Q: The target is the iron import ATP-binding/permease protein IrtA: MGRGFQGAVLKMLRAPEHELAIIKAREAPPYTELTVQCPSLLGPGTNLPPTSWVRMWIPEGGREHQRAYTLTCLDREAATAQILVLHHDPAGPASRWALRAEPGSSVSVQLLGGTSYRTPADGDRMLLVGDLASAPAIAEAVEAAPPGCTVEVVMLAHADDWLPRASRPHRMSLVDPEAAEAVVLEEVDGAIGATARGGAPDWTWVALEMRLNRAVRRHLVSSGLERRSIQHQAYWVRGRAMGTTSSASSPR

The starting minibinder is: MTEEELDKKLEEFVSKKVGVSQEEIKKISKEIVKILKEFSKSNEEIVEYITFQLSSILGDTFVDALEE

This is the structural model for those sequences.
Amino acid sequence: MGRGFQGAVLKMLRAPEHELAIIKAREAPPYTELTVQCPSLLGPGTNLPPTSWVRMWIPEGGREHQRAYTLTCLDREAATAQILVLHHDPAGPASRWALRAEPGSSVSVQLLGGTSYRTPADGDRMLLVGDLASAPAIAEAVEAAPPGCTVEVVMLAHADDWLPRASRPHRMSLVDPEAAEAVVLEEVDGAIGATARGGAPDWTWVALEMRLNRAVRRHLVSSGLERRSIQHQAYWVRGRAMGTTSSASSPR
Amino acid sequence: MTEEELDKKLEEFVSKKVGVSQEEIKKISKEIVKILKEFSKSNEEIVEYITFQLSSILGDTFVDALEE
């Protein structure tokens, strides 16, 4: 089963491969929640800071598709974690696979590098910007925040969307997931204002669709944040269809 | 060139390399950019493809190579 260019890169970099055993699959719309077990990856001794993610290999159509997913609810003693697979319309390979996942089955993952996450200092003014795809990572970062931090989250989600929870006190501002870029930037400015009672945010995390992610990052820099203070990663790319729709929406 | 042909060309280029150094990664990133420029003249499309395919595996090294 072919892994293509992505697989060749991970092999070139000698990325470790692990087998996640599926223990439980539960519907939590808009996600499927998988409880997974893997002593070699999730047991004691591995370094998995908040927002850590793995590259999952999904078999479909005679090839393997790579999708990245955040490890949440890590239990080192049981060597378990949860993975929230977000469902989109139209469904992709990972969405279809997750809907069929059963206890006793398994999936191959690779870990290489990690998150750009830096541990906040106690008392930091934290700003996080995300959407349903990055919500699991944001919840992990919020939960891990030192108690003296103030935490502002700008989340692209509907009010009735189910979101992974963090028990740590924080403020969350919801933005329509289909809002124009300018609207998102206005909400970010509002959140900066809430944190700026003595300066700009000390710790920032931006995890959105590629184009919007770049726009928010540029906006933060132009608002005076130092480039290195901005932790960022694009979590998905609008308009990229996986599998069957790539031939139907052929690029030039 | 189709995206399938691009993927195969990139796979063939990279598949011969295992356990490379940081300096070799920088050089390999430049060669990958060269191949991608055969696929598209648009830096936006190239960044989109790499973001989609690699999810920051090569991170700053690739961005540096594209900007040269």
């Amino acid at each position: 089963m072919g892994r293509g260019f992505q697989g060749a890169v991970l092999k070139m970099l000698r990325a470790p491969e692990h087998e996640l055993a599926i223990i439980k699959a539960r519907e939590a719309p808009p996600y499927t929640e998988l409880t997974v077990q893997c002593p070699s990856l999730l047991g004691p001794g591995t370094n998995l800071p908040p927002t850590s993610w793995v590259r999952m290999w999904i078999p479909e159509g005679g090839r393997e598709h790579q999708r990245a997913y955040t490890l949440t609810c890590l239990d080192r003693e049981a060597a378990t974690a949860q993975i929230l697979v977000l469902h989109h319309d139209p469904a992709g390979p990972a969405s279809r696979w997750a809907l069929r996942a059963e206890p006793g089955s398994s999936v191959s993952v690779q870990l290489l590098g990690g998150t750009s996450y830096r541990t906040p200092a106690d008392g930091d003014r934290m700003l996080l910007v995300g959407d349903l795809a990055s919500a699991p990572a944001i919840a992990e970062a919020v939960e891990a925040a030192p108690p003296g931090c103030t935490v502002e989250v700008v989340m692209l989600a509907h009010a009735d969307d189910w979101l992974p929870r963090a028990s740590r006190p924080h403020r969350m501002s919801l933005v329509d997931p289909e809002a124009a870029e300018a609207v998102v930037l206005e909400e970010v400015d509002g959140a900066i204002g809430a944190t700026a009672r003595g300066g700009a945010p000390d710790w920032t995390w931006v995890a959105l669709e590629m184009r919007l992610n770049r726009a928010v990052r540029r906006h933060l820099v132009s608002s005076g944040l130092e480039r290195r203070s901005i932790q960022h990663q694009a979590y998905w790319v609008r308009g990229r269809a996986m599998g069957t729709t790539s031939s139907a929406s052929s690029p030039r | 060139m189709t995206e399938e042909e691009l993927d195969k060309k990139l796979e063939e280029f990279v598949s011969k390399k295992v356990g490379v150094s940081q300096e070799e990664i920088k050089k390999i990133s430049k060669e990958i950019v060269k191949i991608l420029k055969e696929f598209s003249k648009s830096n936006e499309e190239i960044v989109e493809y790499i973001t989609f395919q690699l999810s920051s595996i090569l991170g700053d090294t690739f961005v540096d190579a594209l900007e040269e």

A: Every structure and binding outcome here is a computational prediction, not a measurement.

Q: The first candidate carries D7F and E11R. The binder's Asp7 hydrogen-bonds to the backbone of target Phe5, and its Glu11 rests against target Gly4. Does this outperform the starting design?

A: No, it is predicted to underperform badly, with no reliable placement on the target. Phenylalanine's side chain cannot make that hydrogen bond, which may contribute.

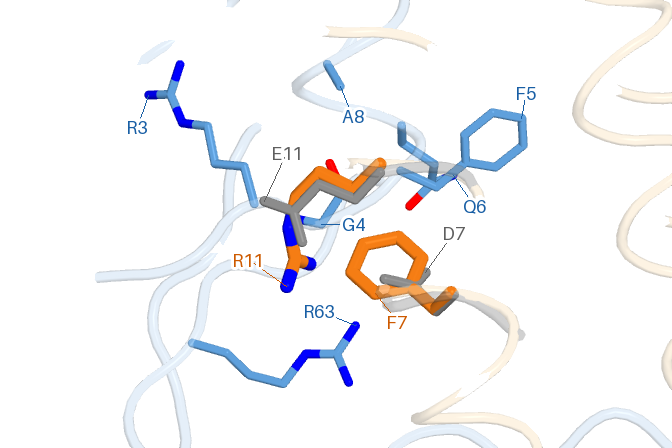
D7F and E11R overlaid on the starting pose near target Gly4 and Phe5, with old side chains gray, new ones orange and target residues blue. Only one of the repeated predictions is pictured each time, with dashes for its possible hydrogen bonds; a bond that most other predictions lack is treated as absent in the text.

Q: Next are Q53Y and A65V. Gln53 touches and hydrogen-bonds to target Gln6; the binder's Ala65 has no lasting contact. Is this a weaker or stronger partner?

A: Stronger, the prediction suggests, so it becomes the parent, the design that receives further edits. Tyr53 holds target Gln6 and also hydrogen-bonds to Gln66, plausibly thanks to its longer reach. The binder shifts, and its second helix loses contacts.

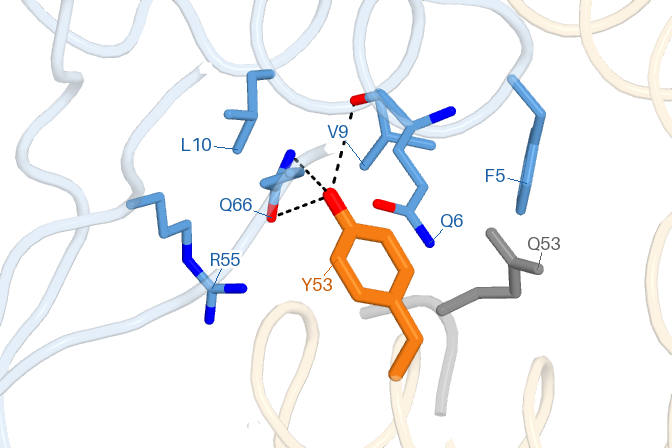
Q53Y beside target Gln6, Arg55 and Gln66.

Q: Leu10 leans on target Phe5, and the binder's Val20 on target Met12. Are L10S and V20L an improvement?

A: No, a large predicted regression, without a dependable binding position. Serine is probably too small and polar to cover Phe5.

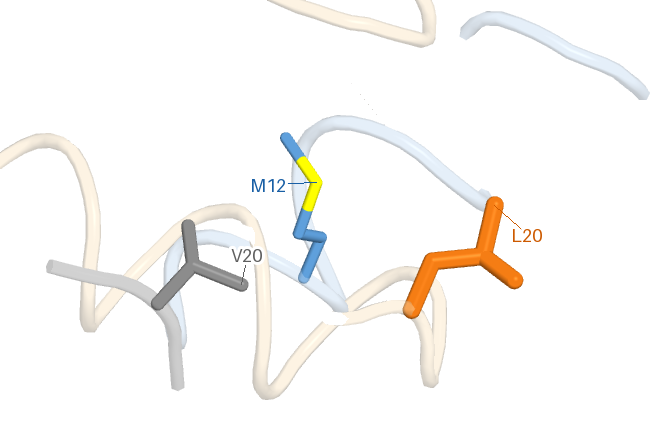
V20L overlaid on the parent's pose beside target Met12.

Q: Val18 grazes target Lys11, Met12 and Arg14, while the binder's Tyr53 engages Gln6 and Gln66. Would V18I with Y53Q improve, impair or maintain binding?

A: It is expected to impair binding severely. Ile18 still only grazes the target, and Gln53 touches Gln6 alone, so losing the tyrosine's hydrogen bonds may matter.

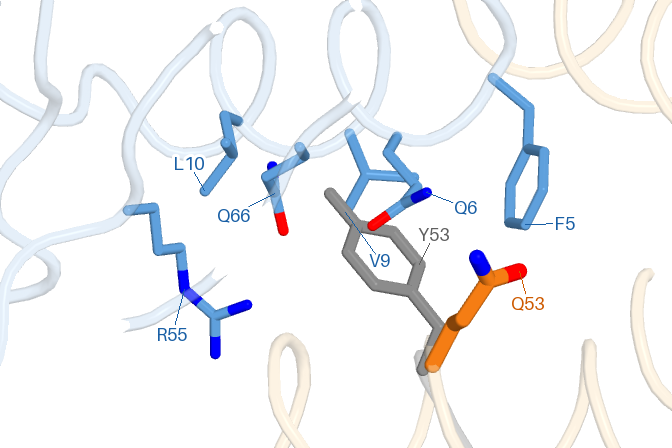
Y53Q near target Gln6 and Gln66.

Q: E3K replaces a glutamate salt-bridged to target Arg240 and touching Met242; Y53E replaces that same tyrosine. Is the pair deleterious?

A: Yes, strongly so in the prediction. Lys3 finds no steady partner, perhaps repelled by Arg240. Glu53 bonds to target Gln6 but misses Gln66, and the binder moves, pulling its Asp7 off target Phe5.

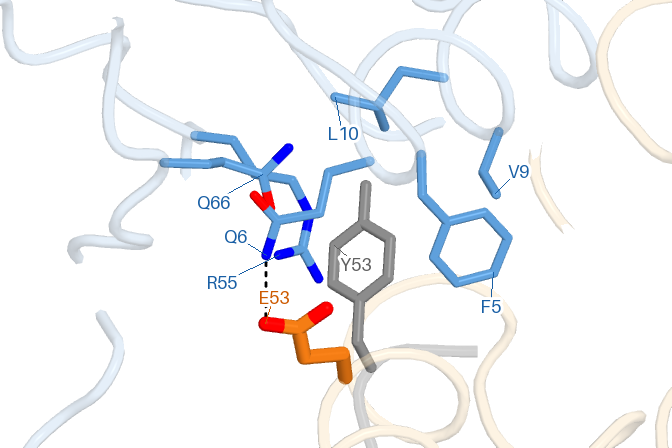
Y53E near target Gln6, Arg55 and Gln66.

Q: The binder's Glu4 has no stable contact, and its Leu10 meets target Phe5. Does E4D with L10I outperform the parent?

A: No, it is computed to fall far short, and no convincing complex emerges. Isoleucine remains hydrophobic, so leucine's shape may matter, though aspartate could also weaken the first helix.

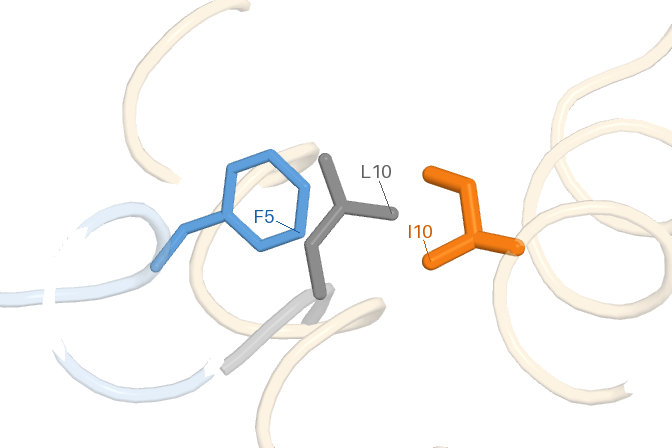
L10I overlaid on the parent's pose beside target Phe5.

Q: At those same positions, do E4L and L10E make a weaker or stronger partner?

A: Much weaker, by prediction, again with uncertain placement. A charged glutamate probably makes a poor neighbor for the ring of target Phe5.

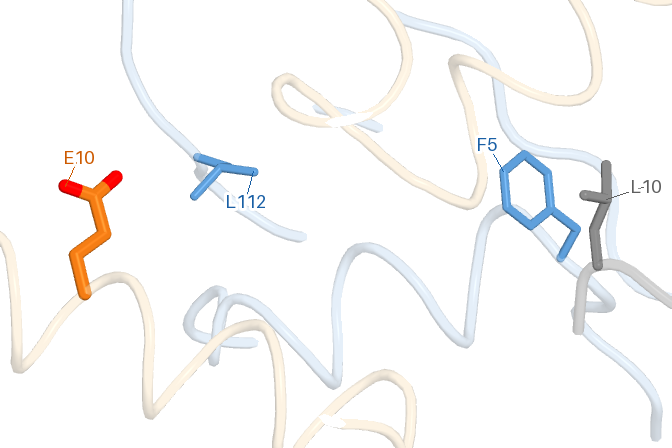
L10E overlaid on the parent's pose near target Phe5 and Leu112.

Q: Loop residue Gly19 shares a backbone hydrogen bond with target Met12. The binder's Glu48 touches target Met210 and salt-bridges to Arg211. Are G19W and E48M an improvement?

A: No, a steep modelled regression, with no trustworthy arrangement. Methionine cannot keep the salt bridge, and tryptophan may distort the loop; either could be responsible.

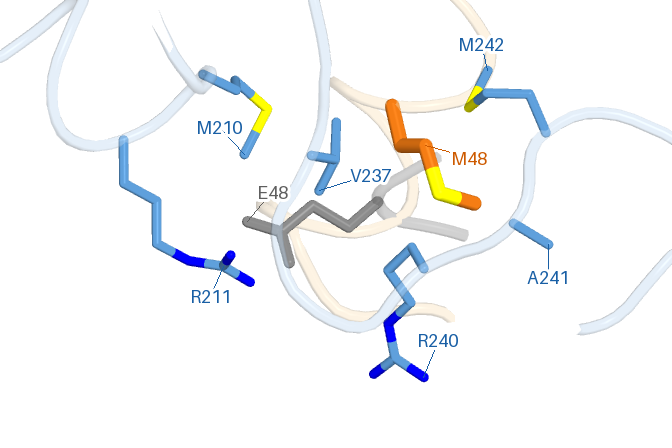
E48M near target Met210, Arg211 and Arg240.

Q: Glu3 pairs with target Arg240, and the binder's Phe52 covers target Met210, Ala234, Tyr235 and Val237. What is your estimate for E3V with F52I?

A: It is predicted to impair binding. Val3 merely brushes target Ser246, and Ile52 keeps only Met210 and Ala234. The lost charge pair and smaller hydrophobic surface are plausible causes.

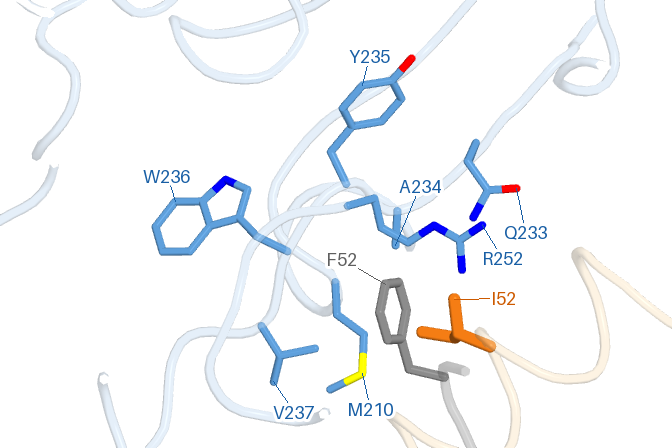
F52I among target Met210, Ala234, Tyr235 and Val237.

Q: Glu11 touches target Gly4 and Phe5; the binder's Val14 nestles among target Phe5, Ala8, Val9 and Met12. Are E11Y and V14R deleterious?

A: Yes, the predicted damage is large, leaving no reliable binding mode. A long, charged arginine probably fits that hydrophobic patch poorly.

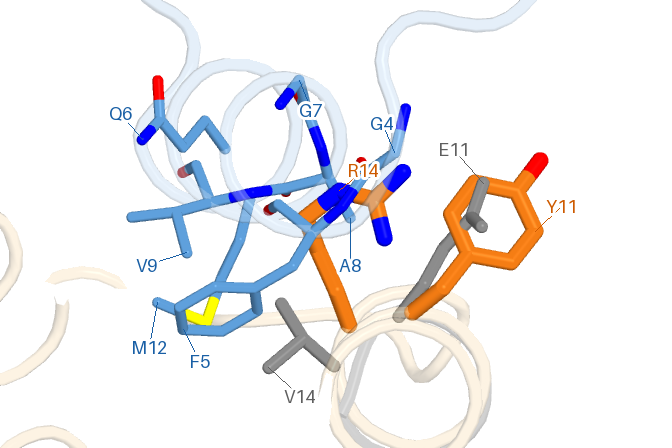
V14R and E11Y overlaid on the parent's pose near target Phe5, Val9 and Met12.

Q: V18R changes the valine skimming target Lys11, Met12 and Arg14, and Y53E the tyrosine spanning Gln6 and Gln66. Weaker or stronger?

A: Weaker, as modelled. Arg18 makes only glancing contact, while Glu53 holds Gln6 alone, again suggesting that reaching Gln66 helps.

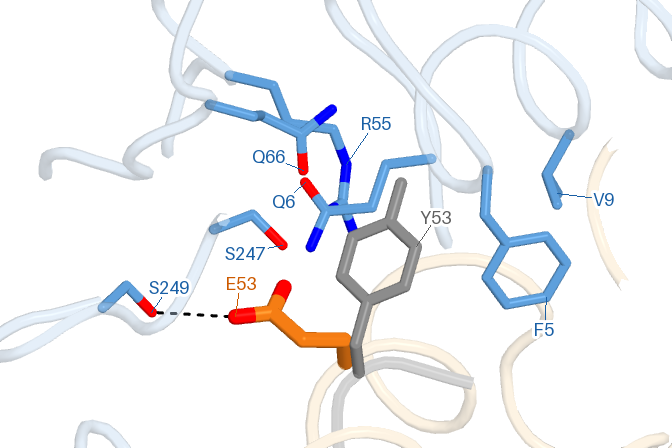
Y53E beside target Gln6 and Gln66.

Q: In the binder's third helix, Ile50 touches target Phe5, while Ser55 has no steady partner. Are I50Y and S55A an improvement?

A: Yes, a predicted improvement, and this candidate becomes the parent. Tyr50 stays against Phe5, Ala55 remains free, and the binder's Ile25 and Ile28 regain target Leu13 and Met12. Aromatic packing or alanine's preference for helices could explain the gain.

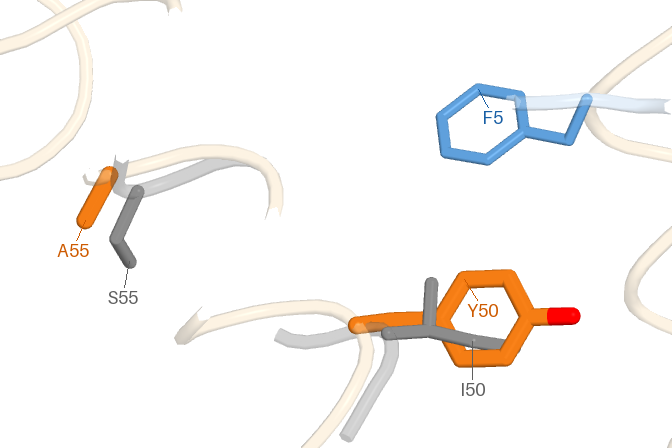
I50Y and S55A with target Phe5.

Q: Leu54 lies against target Phe5, and the binder's Ser56 hydrogen-bonds to target Arg55. Would L54Y with S56R improve, impair or maintain binding?

A: It is expected to impair it greatly, with no credible docking position. Tyrosine may crowd Phe5, and arginine would bring like charges together.

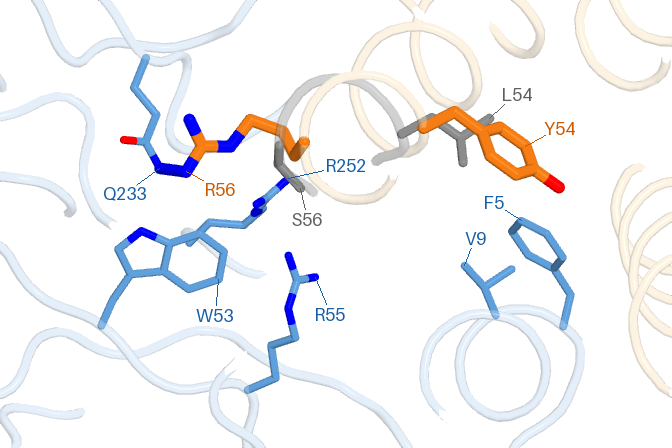
S56R and L54Y near target Phe5 and Arg55.

Q: Lys17 rests on target Met12, and the binder's Tyr53 on Gln6 and Gln66. Is K17F with Y53E deleterious?

A: No, it is computed to be about neutral, so the parent stays. Phe17 keeps Met12, and Glu53 bonds only to Gln6. A ring against methionine might offset the lost tyrosine, but the contacts do not settle this.

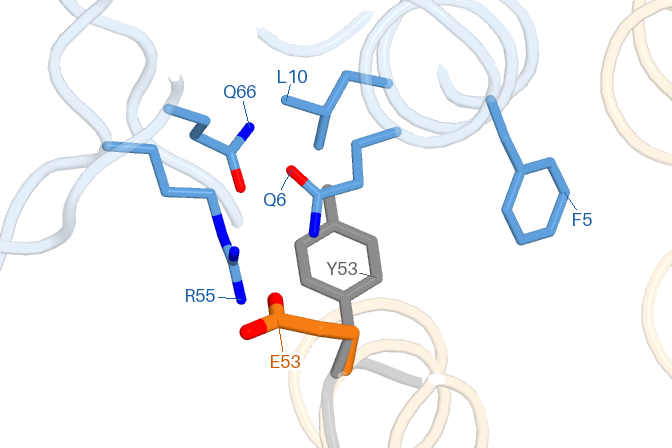
Y53E with target Gln6, Arg55 and Gln66.

Q: K17H replaces that lysine on target Met12, and T61I a fourth-helix threonine without lasting contact. Does this candidate outperform the parent?

A: Yes, it is predicted to, and both edits carry forward. His17 still touches Met12 and Ile61 has no steady partner, so the contacts leave the gain unexplained.

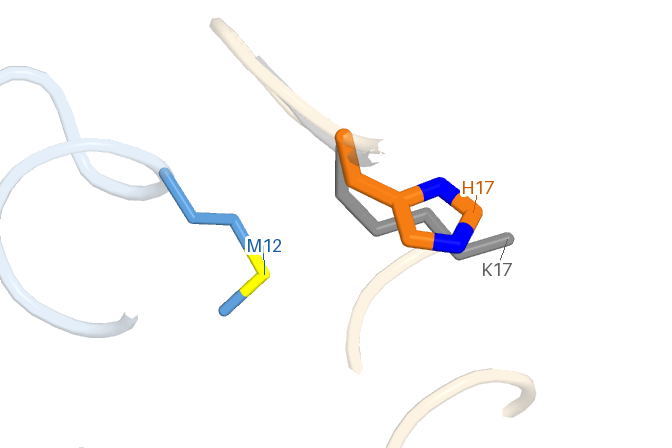
K17H beside target Met12.

Q: E3L changes the partner of target Arg240, and Y53E the partner of Gln6 and Gln66. Is the result weaker or stronger?

A: Far weaker, by prediction. Leu3 touches target Thr244, and Glu53 bonds to Gln6 and salt-bridges to Arg55. That apparently cannot repay the lost links to Arg240 and Gln66.

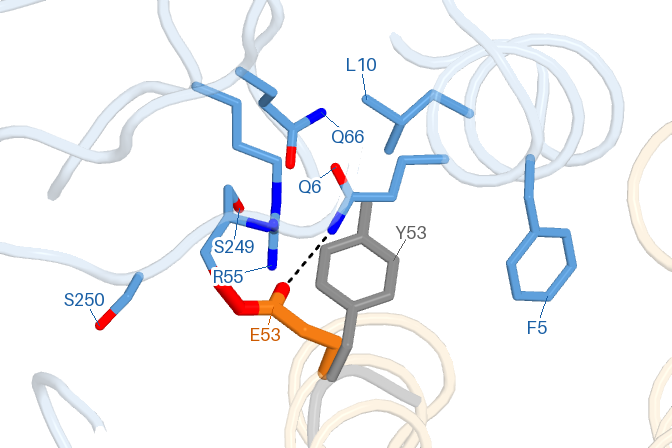
Y53E among target Gln6, Arg55 and Gln66.

Q: Val20 touches target Met12; the binder's Tyr49 hydrogen-bonds to target Gln6 and lies against Arg240. Are V20I and Y49Q an improvement?

A: No, predicted binding is about the same, and the parent stays. Ile20 adds target Leu13 as the binder's Ile25 loses it, while Gln49 only skims target Gly239 and Arg240. Gains and losses may cancel.

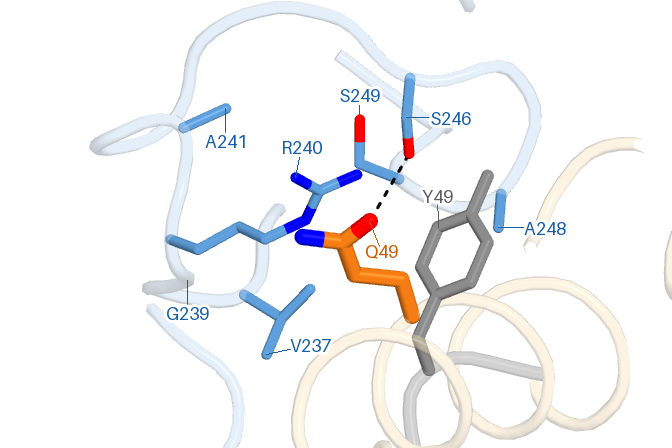
Y49Q near target Gly239 and Arg240.

Q: Which design is best overall?

A: The one carrying Q53Y, A65V, I50Y, S55A, K17H and T61I. It is predicted to bind far better than the start, with a confidently modelled interface: MTEEELDKKLEEFVSKHVGVSQEEIKKISKEIVKILKEFSKSNEEIVEYYTFYLASILGDIFVDVLEE

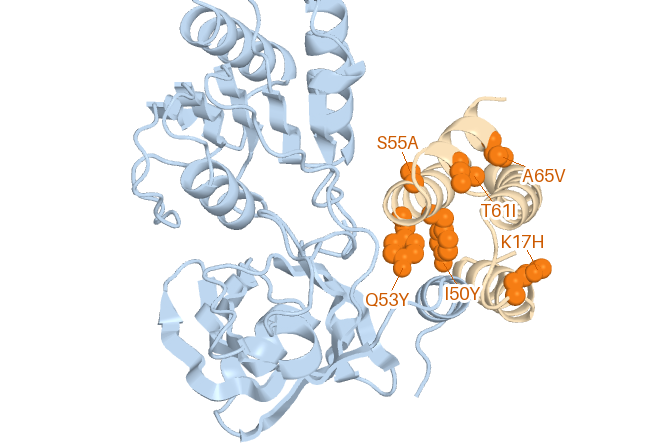
The final complex, with the target pale blue, the binder pale orange and side chains that differ from the start as orange spheres.

Q: What does this target want from a binder?

A: The predictions favor hydrophobic cover for the target helix bearing Phe5 and Met12. The binder's Leu10, Val14, Tyr50 and Leu54 surround the phenylalanine, while its His17, Val20 and Ile28 meet the methionine. Its Asp7 and Gly19 hydrogen-bond to that helix's backbone.

They also favor aromatic residues on the binder's third helix: Phe52 against target Met210, Ala234 and Val237, and Tyr53 spanning target Gln6 and Gln66. The target's arginines suit acidic or small polar partners, with binder Glu3 at Arg240, Glu48 at Arg211 and Arg214, and Ser56 at Arg55.

Since edits come in pairs, individual roles remain inferences. Still, the predictions argue against replacing the binder's Leu10, removing its acids at 3 and 48, shrinking its rings at 52 and 53, or placing arginine at 14 or 56.